# Designing a nanobody against a Thermosporothrix protein

The target is a pyridoxamine 5'-phosphate oxidase N-terminal domain-containing protein from Thermosporothrix.

Target sequence: MALQAFTAWVELKRENYICMITFRRNGEGVPTPVCFAEQDGVLYVGTDIRAGKLARVRETPRVSVAACRADGSVTGNYIEATARVLETPEEIYQAERAITLKYRFKRILLYRLLKGRRFWLQQPPEKRAYIAIEPLSY

Starting nanobody, numbered sequentially along the chain: DVQLQESGGGLVQAGGSLRLSCAASGSILSFAYTGWWRQAPGKEREFVARISNAGRTELADSVKGRFTISIDSAENTLALQMNRLKPEDTAVYYCFAIDSEQYWGQGTQVTVSS

The predicted pose of the binder on its target:
Amino acid sequence: MALQAFTAWVELKRENYICMITFRRNGEGVPTPVCFAEQDGVLYVGTDIRAGKLARVRETPRVSVAACRADGSVTGNYIEATARVLETPEEIYQAERAITLKYRFKRILLYRLLKGRRFWLQQPPEKRAYIAIEPLSY
Amino acid sequence: DVQLQESGGGLVQAGGSLRLSCAASGSILSFAYTGWWRQAPGKEREFVARISNAGRTELADSVKGRFTISIDSAENTLALQMNRLKPEDTAVYYCFAIDSEQYWGQGTQVTVSS
């Protein structure tokens, strides 16, 4: 089980999207399709600072992720993970750079999740936030 | 097109035990989480317990130490073992599952008499 979970985690780097499940205070799970980039076993997600997933991660860091299509329909197995909101400028820069590099030639994929809203990377830095996701121990 | 069906509800005296089961039309382990919510008369639906596809559990504070959630992968069923039941546990209990969406069963009545 642990080896298969680690292999599945590493293979996520090739996916365009993951569905991330976060939890509200009352226990309700909220599935959200997101763009992400992998670096050194960590998945980085960028979002608007006002996004509900930030508050949910701060409240309940335990999350689950699975490969999915842009509409959120899952195409792989869920893997349990822990998430944290990035606070330091160095970590934020690293996450932003990783995402920018991944979608450099595939900007249409970013816009498919936004459905006409502004791409969050075009907002001022103080209105952008990033989440780091790591698999739970194997 | 996920279908969830609860069973095992009923009437029990305070201090007694009851075991709820939930059968799913697809593999329970294909969901990120499965679990139980409940709704008492006049109250909002409240979280009771969930279990991940890796077996990690979370229970509401009001039931910790009394309830146990588990998956029987051979039978493809989710179970909730409820011990030391109290009248306050009286509610309709709903099985739920989460993948890219949330799915709910029709509910089963649990009544705990004093």
């Amino acid at each position: 089980m642990a080896l298969q979970a680690f292999t599945a985690w590493v293979e996520l780097k090739r996916e365009n999207y993951i569905c991330m499940i976060t939890f509200r205070r009352n226990g309700e799970g909220v599935p959200t399709p997101v763009c992400f980039a992998e670096q050194d076993g960590v998945l980085y997600v960028g979002t608007d600072i006002r996004a509900g997933k930030l508050a949910r991660v701060r409240e309940t860091p335990r999350v689950s992720v699975a490969a999915c299509r842009a509409d959120g329909s899952v195409t792989g197995n869920y893997i349990e993970a822990t998430a944290r909101v990035l606070e330091t400028p160095e970590e934020i820069y690293q996450a932003e750079r990783a995402i920018t590099l991944k979608y450099r030639f595939k900007r249409i994929l970013l816009y498919r999740l936004l459905k006409g809203r502004r791409f969050w990377l075009q907002q001022p830095p103080e209105k952008r936030a990033y989440i780091a996701i790591e698999p739970l121990s194997y | 097109d996920v279908q969830l069906q609860e069973s095992g509800g009923g009437l029990v005296q305070a201090g007694g035990s009851l075991r709820l089961s939930c059968a799913a039309s697809g593999s329970i382990l294909s969901f990120a989480y499965t679990g139980w919510w409940r709704q008492a008369p006049g109250k909002e639906r409240e979280f009771v317990a969930r279990i991940s596809n890796a077996g990690r559990t979370e229970l509401a504070d009001s039931v910790k130490g009394r309830f146990t959630i588990s998956i029987d992968s051979a039978e493809n069923t989710l179970a909730l073992q409820m011990n030391r039941l109290k009248p306050e546990d009286t509610a309709v209990y709903y099985c739920f599952a989460i993948d890219s969406e949330q799915y709910w069963g029709q509910g089963t009545q649990v009544t705990v008499s004093s």

Every structure and binding effect described here is a computed prediction, not a measurement.

## CDR3 and the target's Gly29

Round 1 makes the nanobody mutation Gln102→Asn, and the binder is predicted to bind better. Gln102 hydrogen-bonds to the target's Glu28 and to the backbone of its Gly29. Asparagine, one carbon shorter, keeps only the backbone bond. A less flexible side chain may cost less to hold in place, though the contacts alone don't explain the gain. Asn102 carries forward.

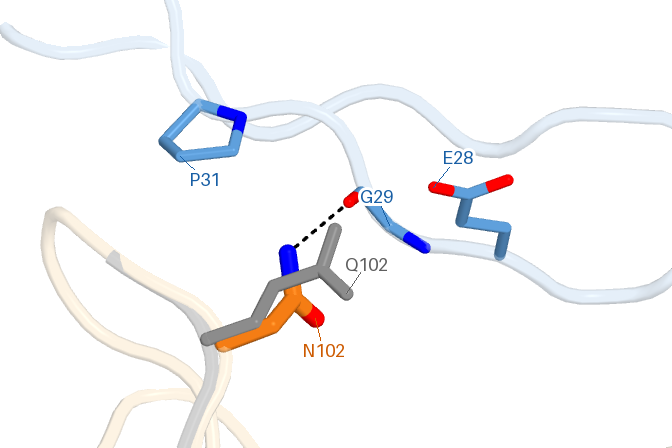
Gln102→Asn, with the old side chain in gray, the new one in orange and the target's Glu28, Gly29 and Pro31 in blue. Throughout, dashed lines are the polar contacts of just the one model drawn; the description keeps to bonds found in a majority of the models.

## Around the target's Tyr78

Round 2 sets Ser30→Met and Ser100→Pro against the best design so far, and the predicted advantage goes to the existing design by a wide margin. Ser30 in CDR1 only grazes the target's Tyr78, while Ser100 in CDR3 brushes its Pro31, Gly72, Val74 and Tyr78. The variant cannot be placed reliably on the target. Methionine adds bulk and proline restricts the backbone, so either could be responsible.

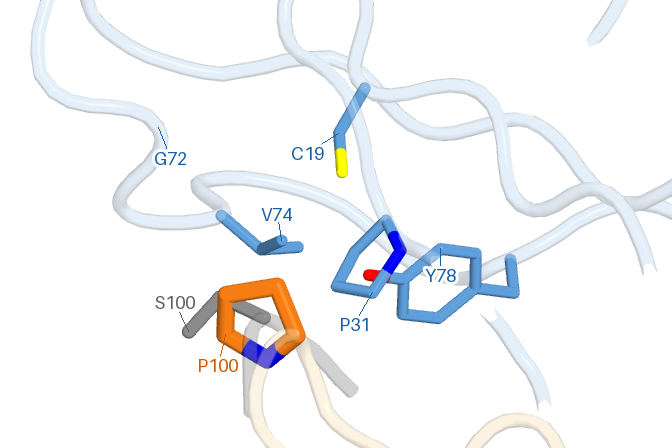
Ser100→Pro near the target's Pro31, Gly72, Val74 and Tyr78.

In round 3, Ala32→Gly brings a large decrease in predicted binding. The binder's Ala32 rests against the target's Tyr78, and the variant has no dependable binding mode. Glycine removes a methyl group and frees the backbone, which may unsettle CDR1 in this particular sequence.

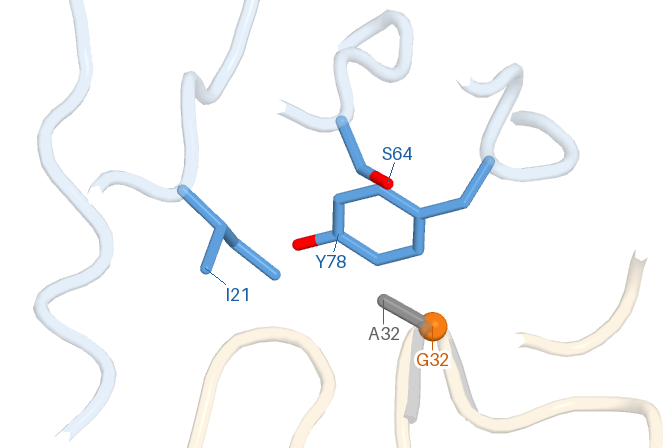
Ala32→Gly, laid onto the earlier design's pose, with the target's Ile21, Ser64 and Tyr78.

The round 4 variant, Phe31→Gly, has a predicted affinity that sinks far below the best design so far. Phe31 makes only glancing contact with the target's Tyr78, yet without it the complex becomes uncertain. So little contact cannot explain the loss. The ring may instead support CDR1's own shape.

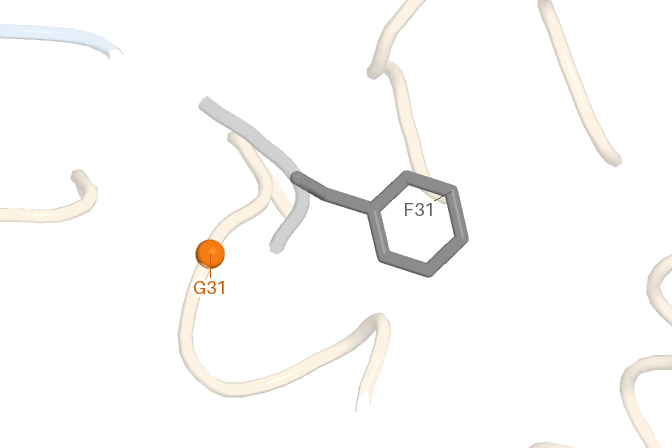
Phe31→Gly, laid onto the earlier design's pose, with no target residue close enough to draw.

If Ser30→Trp is made, as in round 5, the nanobody is expected to bind much worse. A small polar residue at the fringe of the target's Tyr78 becomes a large aromatic one, and no clear binding arrangement emerges. This mutation comes alone, suggesting that CDR1 accommodates bulk poorly here.

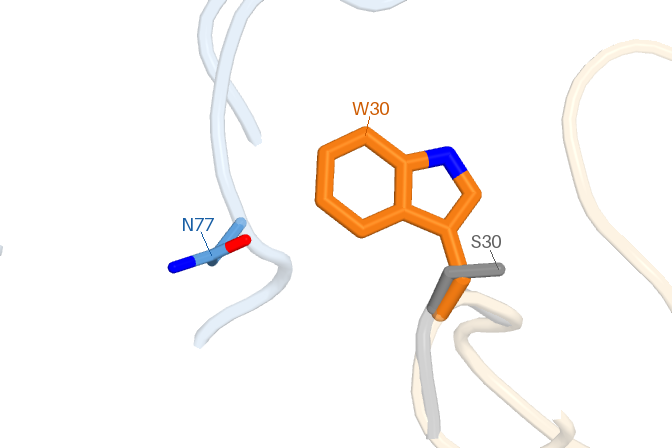
Ser30→Trp, laid onto the earlier design's pose, near the target's Asn77.

## CDR2 and the target's Glu80

Round 6 compares Arg56→Glu with the best design so far, and the prediction strongly favors keeping arginine. The binder's Arg56 forms a salt bridge with the target's Glu80 and lies against Leu136, although it also sits near the target's positively charged Arg62. Glutamate might complement Arg62, but it would repel Glu80. The variant finds no convincing position, suggesting that Glu80 is the more important partner.

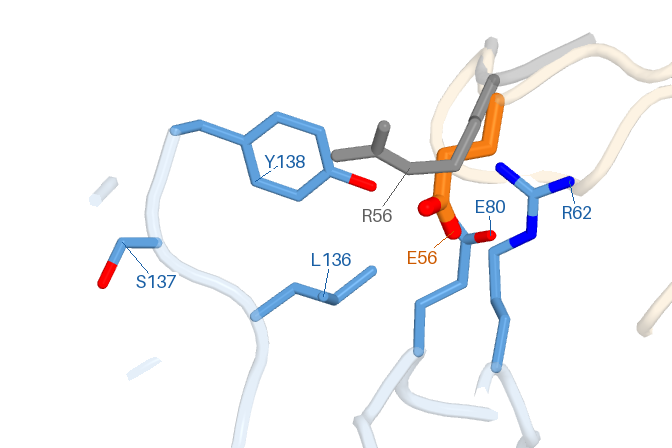
Arg56→Glu, laid onto the earlier design's pose, with the target's Arg62, Glu80 and Leu136.

## CDR1 and the target's strands

For round 7's Ser30→Lys and Ala32→Trp, the computed change in binding is a steep drop. Both original residues are small and sit by the target's Tyr78, with Ala32 making the firmer contact. The variant's placement is unresolved. Crowding is plausible, but the lysine and tryptophan cannot be judged separately.

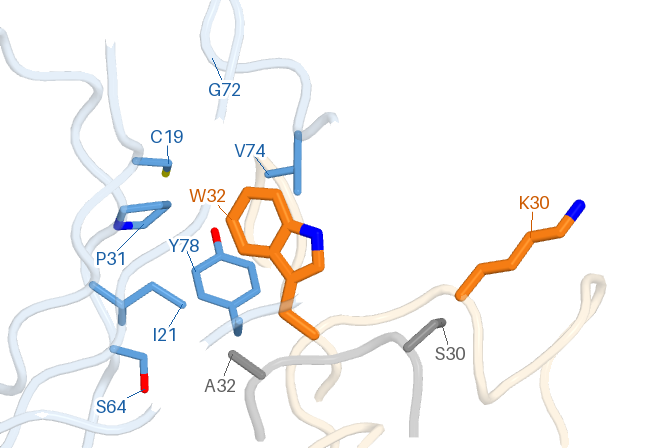
Ala32→Trp and Ser30→Lys with the target's Ile21, Pro31, Val74 and Tyr78.

With Tyr33→Gln in round 8, predicted affinity falls far below the best design so far. The binder's Tyr33 lies against the target's strand residues Ile21, Phe23 and Ser64, and hydrogen-bonds to Ser64. Glutamine can form hydrogen bonds but has no ring to cover that largely hydrophobic patch. This probably explains why the variant lacks a well-defined fit.

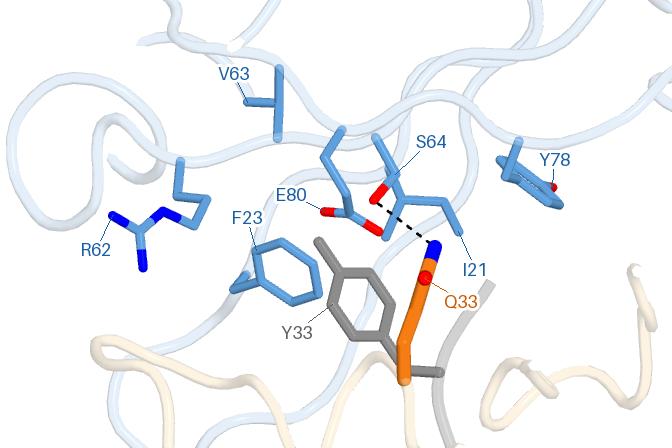
Tyr33→Gln with the target's Ile21, Phe23 and Ser64.

## Between the target's Tyr78 and Glu80

If round 9's Ala32→Leu and Ala54→His are made, binding is predicted to be far weaker. The binder's Ala32 meets the target's Tyr78, and Ala54 in CDR2 just reaches its Glu80. Enlarging both leaves the binding mode uncertain. Space may be tight at either site.

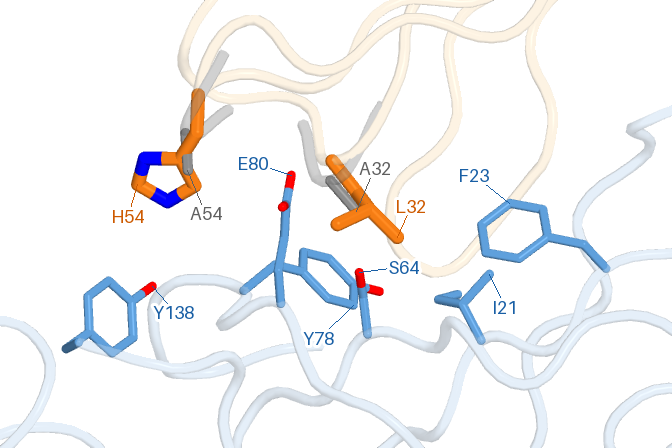
Ala32→Leu and Ala54→His with the target's Ile21, Tyr78 and Glu80.

Round 10 pits Ala32→Leu and Asn53→Ile against the best design so far, which keeps a large predicted advantage. The binder's Asn53 hydrogen-bonds to the backbone of the target's Tyr78, something isoleucine's side chain cannot do. Again there is no trustworthy complex to inspect. Leu32 is common to this round and the previous one, making it a suspect, but it is not tested alone.

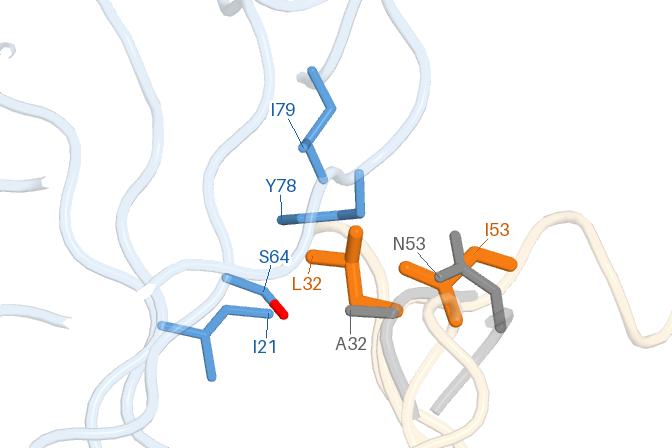
Ala32→Leu and Asn53→Ile, laid onto the earlier design's pose, with the target's Ile21, Ser64 and Tyr78.

## CDR2 and CDR3 along the strands

In round 11, Ala54→Ile and Ile98→Leu decrease predicted binding. In CDR3, Leu98 meets the same target residues as Ile98: Ile21, Gly29 and Pro31. Ile54 presses against the target's Glu80, which alanine only skimmed, and the binder's Arg56 loses touch with the target's Leu136. A hydrophobic group beside a carboxylate may be a poor match, though leucine's different branching could also matter.

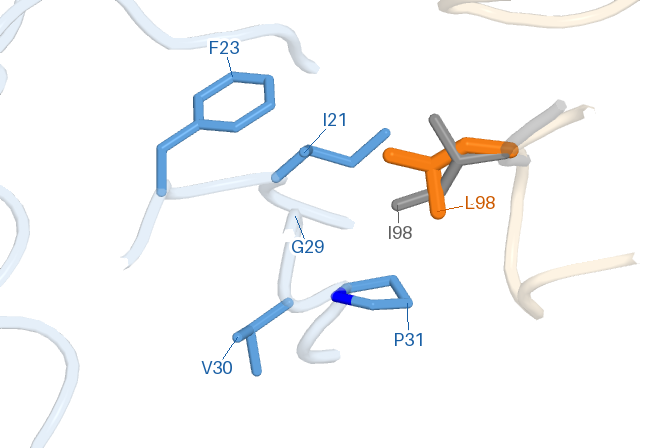
Ile98→Leu with the target's Ile21, Phe23, Gly29 and Pro31.

The round 12 variant, Arg50→Glu with Thr57→Tyr, has a computed affinity far below the best design so far. In CDR2, Arg50 leans on the target's Phe23 and hydrogen-bonds to its Gly27 backbone, while Thr57 has no consistent target contact. The variant does not settle into a credible position. Glutamate is shorter and cannot donate that bond, making it the likelier cause, but Tyr57 may contribute.

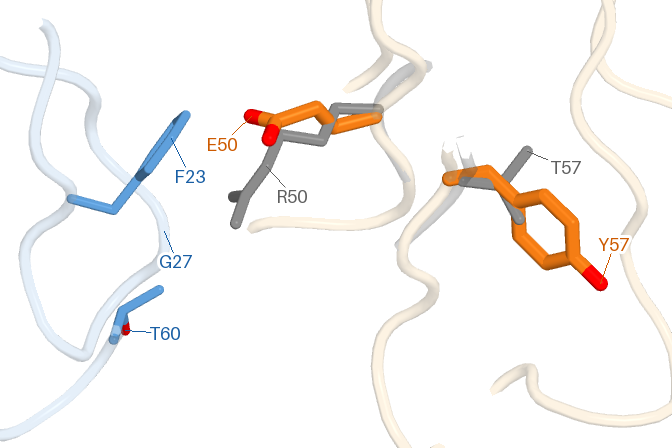
Arg50→Glu and Thr57→Tyr, laid onto the earlier design's pose, with the target's Phe23, Gly27 and Thr60.

If Ser52→Ala and Arg56→Val are made, as in round 13, the nanobody should bind much worse, according to the prediction. Both new side chains still touch the target's Glu80, but Ser52's hydrogen bond and Arg56's salt bridge to it are gone, along with the contact to the target's Leu136. Removing the positive charge near the target's Arg62 does not compensate. Glu80 appears to need polar partners, not just a surface to lie against.

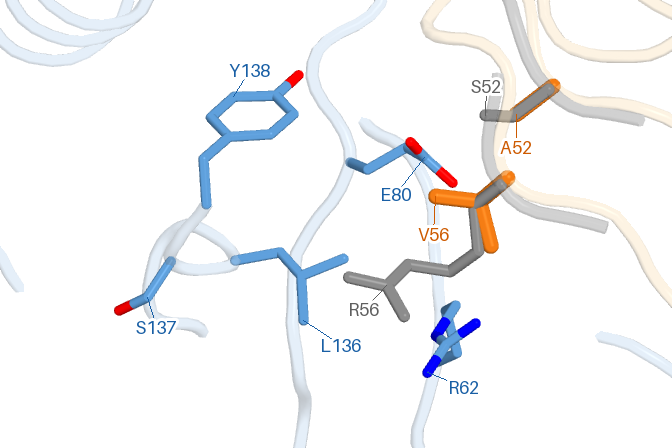
Arg56→Val and Ser52→Ala with the target's Arg62, Glu80 and Leu136.

## The rim near the target's Pro31 and Glu80

Round 14 weighs Ala54→Gly and Glu101→Arg against the best design so far, and the predicted advantage goes to the variant. Gly54 gives up alanine's faint contact with the target's Glu80. In CDR3, Arg101 brushes the target's Pro31 just as glutamate did. These contacts don't explain the improvement, which could reflect extra freedom in CDR2 or the reversed charge in CDR3. Both mutations carry forward.

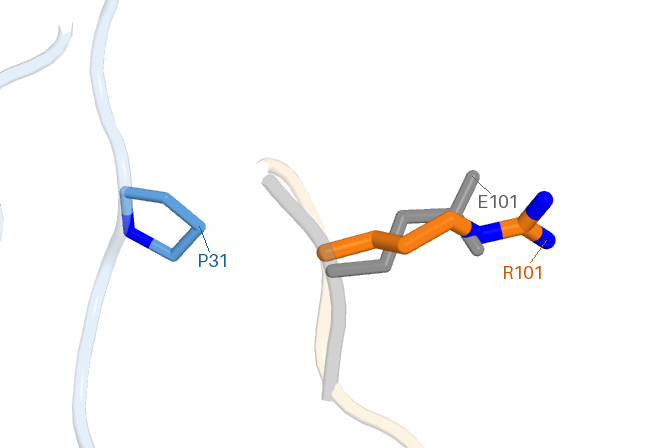
Glu101→Arg beside the target's Pro31.

For Arg101→Pro and Asn102→Phe in round 15, the modelled effect on binding is a sharp decrease. Arg101 has only its light contact with the target's Pro31, but Asn102 hydrogen-bonds to the target's Gly29 backbone. A phenylalanine side chain cannot supply that bond, and proline may distort CDR3. With the variant's orientation in doubt, neither can be singled out.

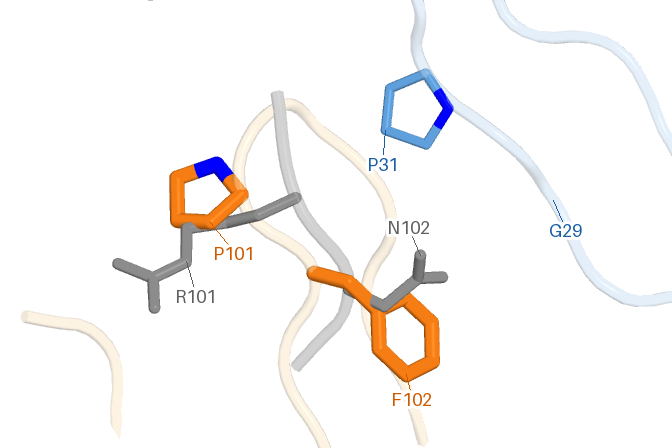
Asn102→Phe and Arg101→Pro, laid onto the earlier design's pose, with the target's Gly29 and Pro31.

## CDR loops at the target's Glu80 and Tyr78

The round 16 variant, Asn53→Asp with Arg56→Ile, is predicted to drop far below the best design so far in affinity. Asp53 loses asparagine's hydrogen bond to the target's Tyr78 backbone and puts a negative charge near its Glu80. Ile56 touches Glu80 but offers no salt bridge. Together they replace attraction with likely repulsion, consistent with the other variants that give up Arg56.

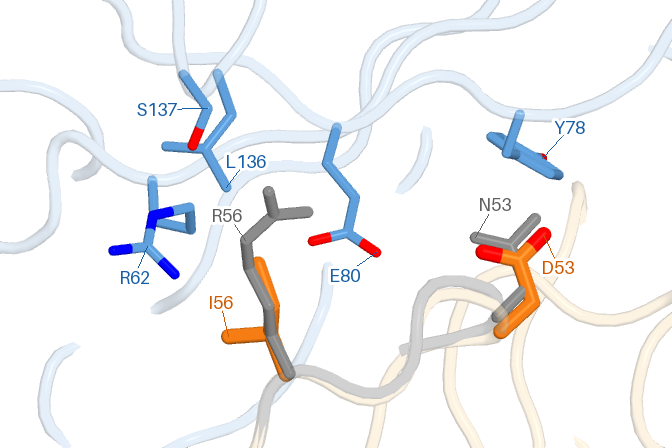
Arg56→Ile and Asn53→Asp with the target's Arg62, Tyr78, Glu80 and Leu136.

If round 17's Ala32→Gly and Asp99→Gly are made, the binder is predicted to bind better. Gly32 only skims the target's Ile21 and Tyr78. Gly99 in CDR3 keeps the hydrogen bond to Tyr78, which comes from the binder's backbone and needs no side chain. Nearby, the binder's Ile98 gains contact with the target's Phe23, and Ser100 gains a hydrogen bond to the target's Val74 backbone. The glycines may let CDR3 settle more snugly.

Ala32→Gly alone was strongly disfavored in round 3, so its effect seems to depend on context, whether Gly99 or the round 14 mutations. Both new glycines are kept.

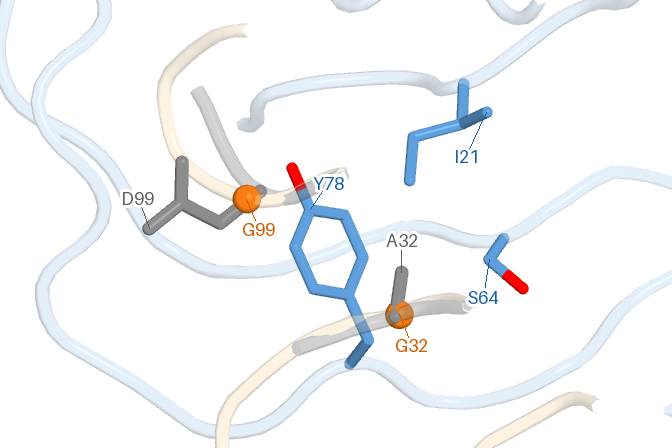
Asp99→Gly and Ala32→Gly with the target's Ile21, Ser64 and Tyr78.

## What this target wants from a binder

The best design overall carries Ala32→Gly, Ala54→Gly, Asp99→Gly, Glu101→Arg and Gln102→Asn. It is predicted to bind far better than the starting nanobody, with a confidently modelled interface.

Final sequence: DVQLQESGGGLVQAGGSLRLSCAASGSILSFGYTGWWRQAPGKEREFVARISNGGRTELADSVKGRFTISIDSAENTLALQMNRLKPEDTAVYYCFAIGSRNYWGQGTQVTVSS

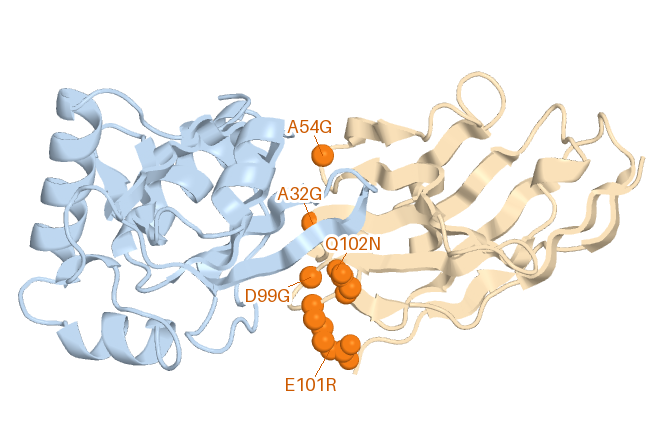
The final complex, with the target in pale blue, the binder in pale orange and side chains that differ from the start as orange spheres.

The predictions favor hydrophobic cover for the target's Ile21, Phe23 and Pro31. The binder supplies it with Ile98 and the aromatic Tyr33, which also hydrogen-bonds to the target's Ser64. The framework's Trp37 and Phe47 lie against the target's Asn26–Glu28 stretch, though neither was varied.

At the target's Glu80, the favored partners are a positive side chain, Arg56, and a small hydrogen-bond donor, Ser52. The target's exposed backbone takes hydrogen bonds too: Gly27 from the binder's Arg50, Gly29 from Asn102, Val74 from Ser100, and Tyr78 from Asn53 and the backbone of Gly99.

Small residues are favored at binder positions 30, 32, 54 and 99, with glycine at 32 helpful or tolerated only in the right company. The predictions argue against bulk at 30 and 32, removing the rings at 31 and 33, and placing acidic or purely hydrophobic side chains beside the target's Glu80. Prolines at 100 and 101 also warrant caution, although each was tried only alongside another mutation.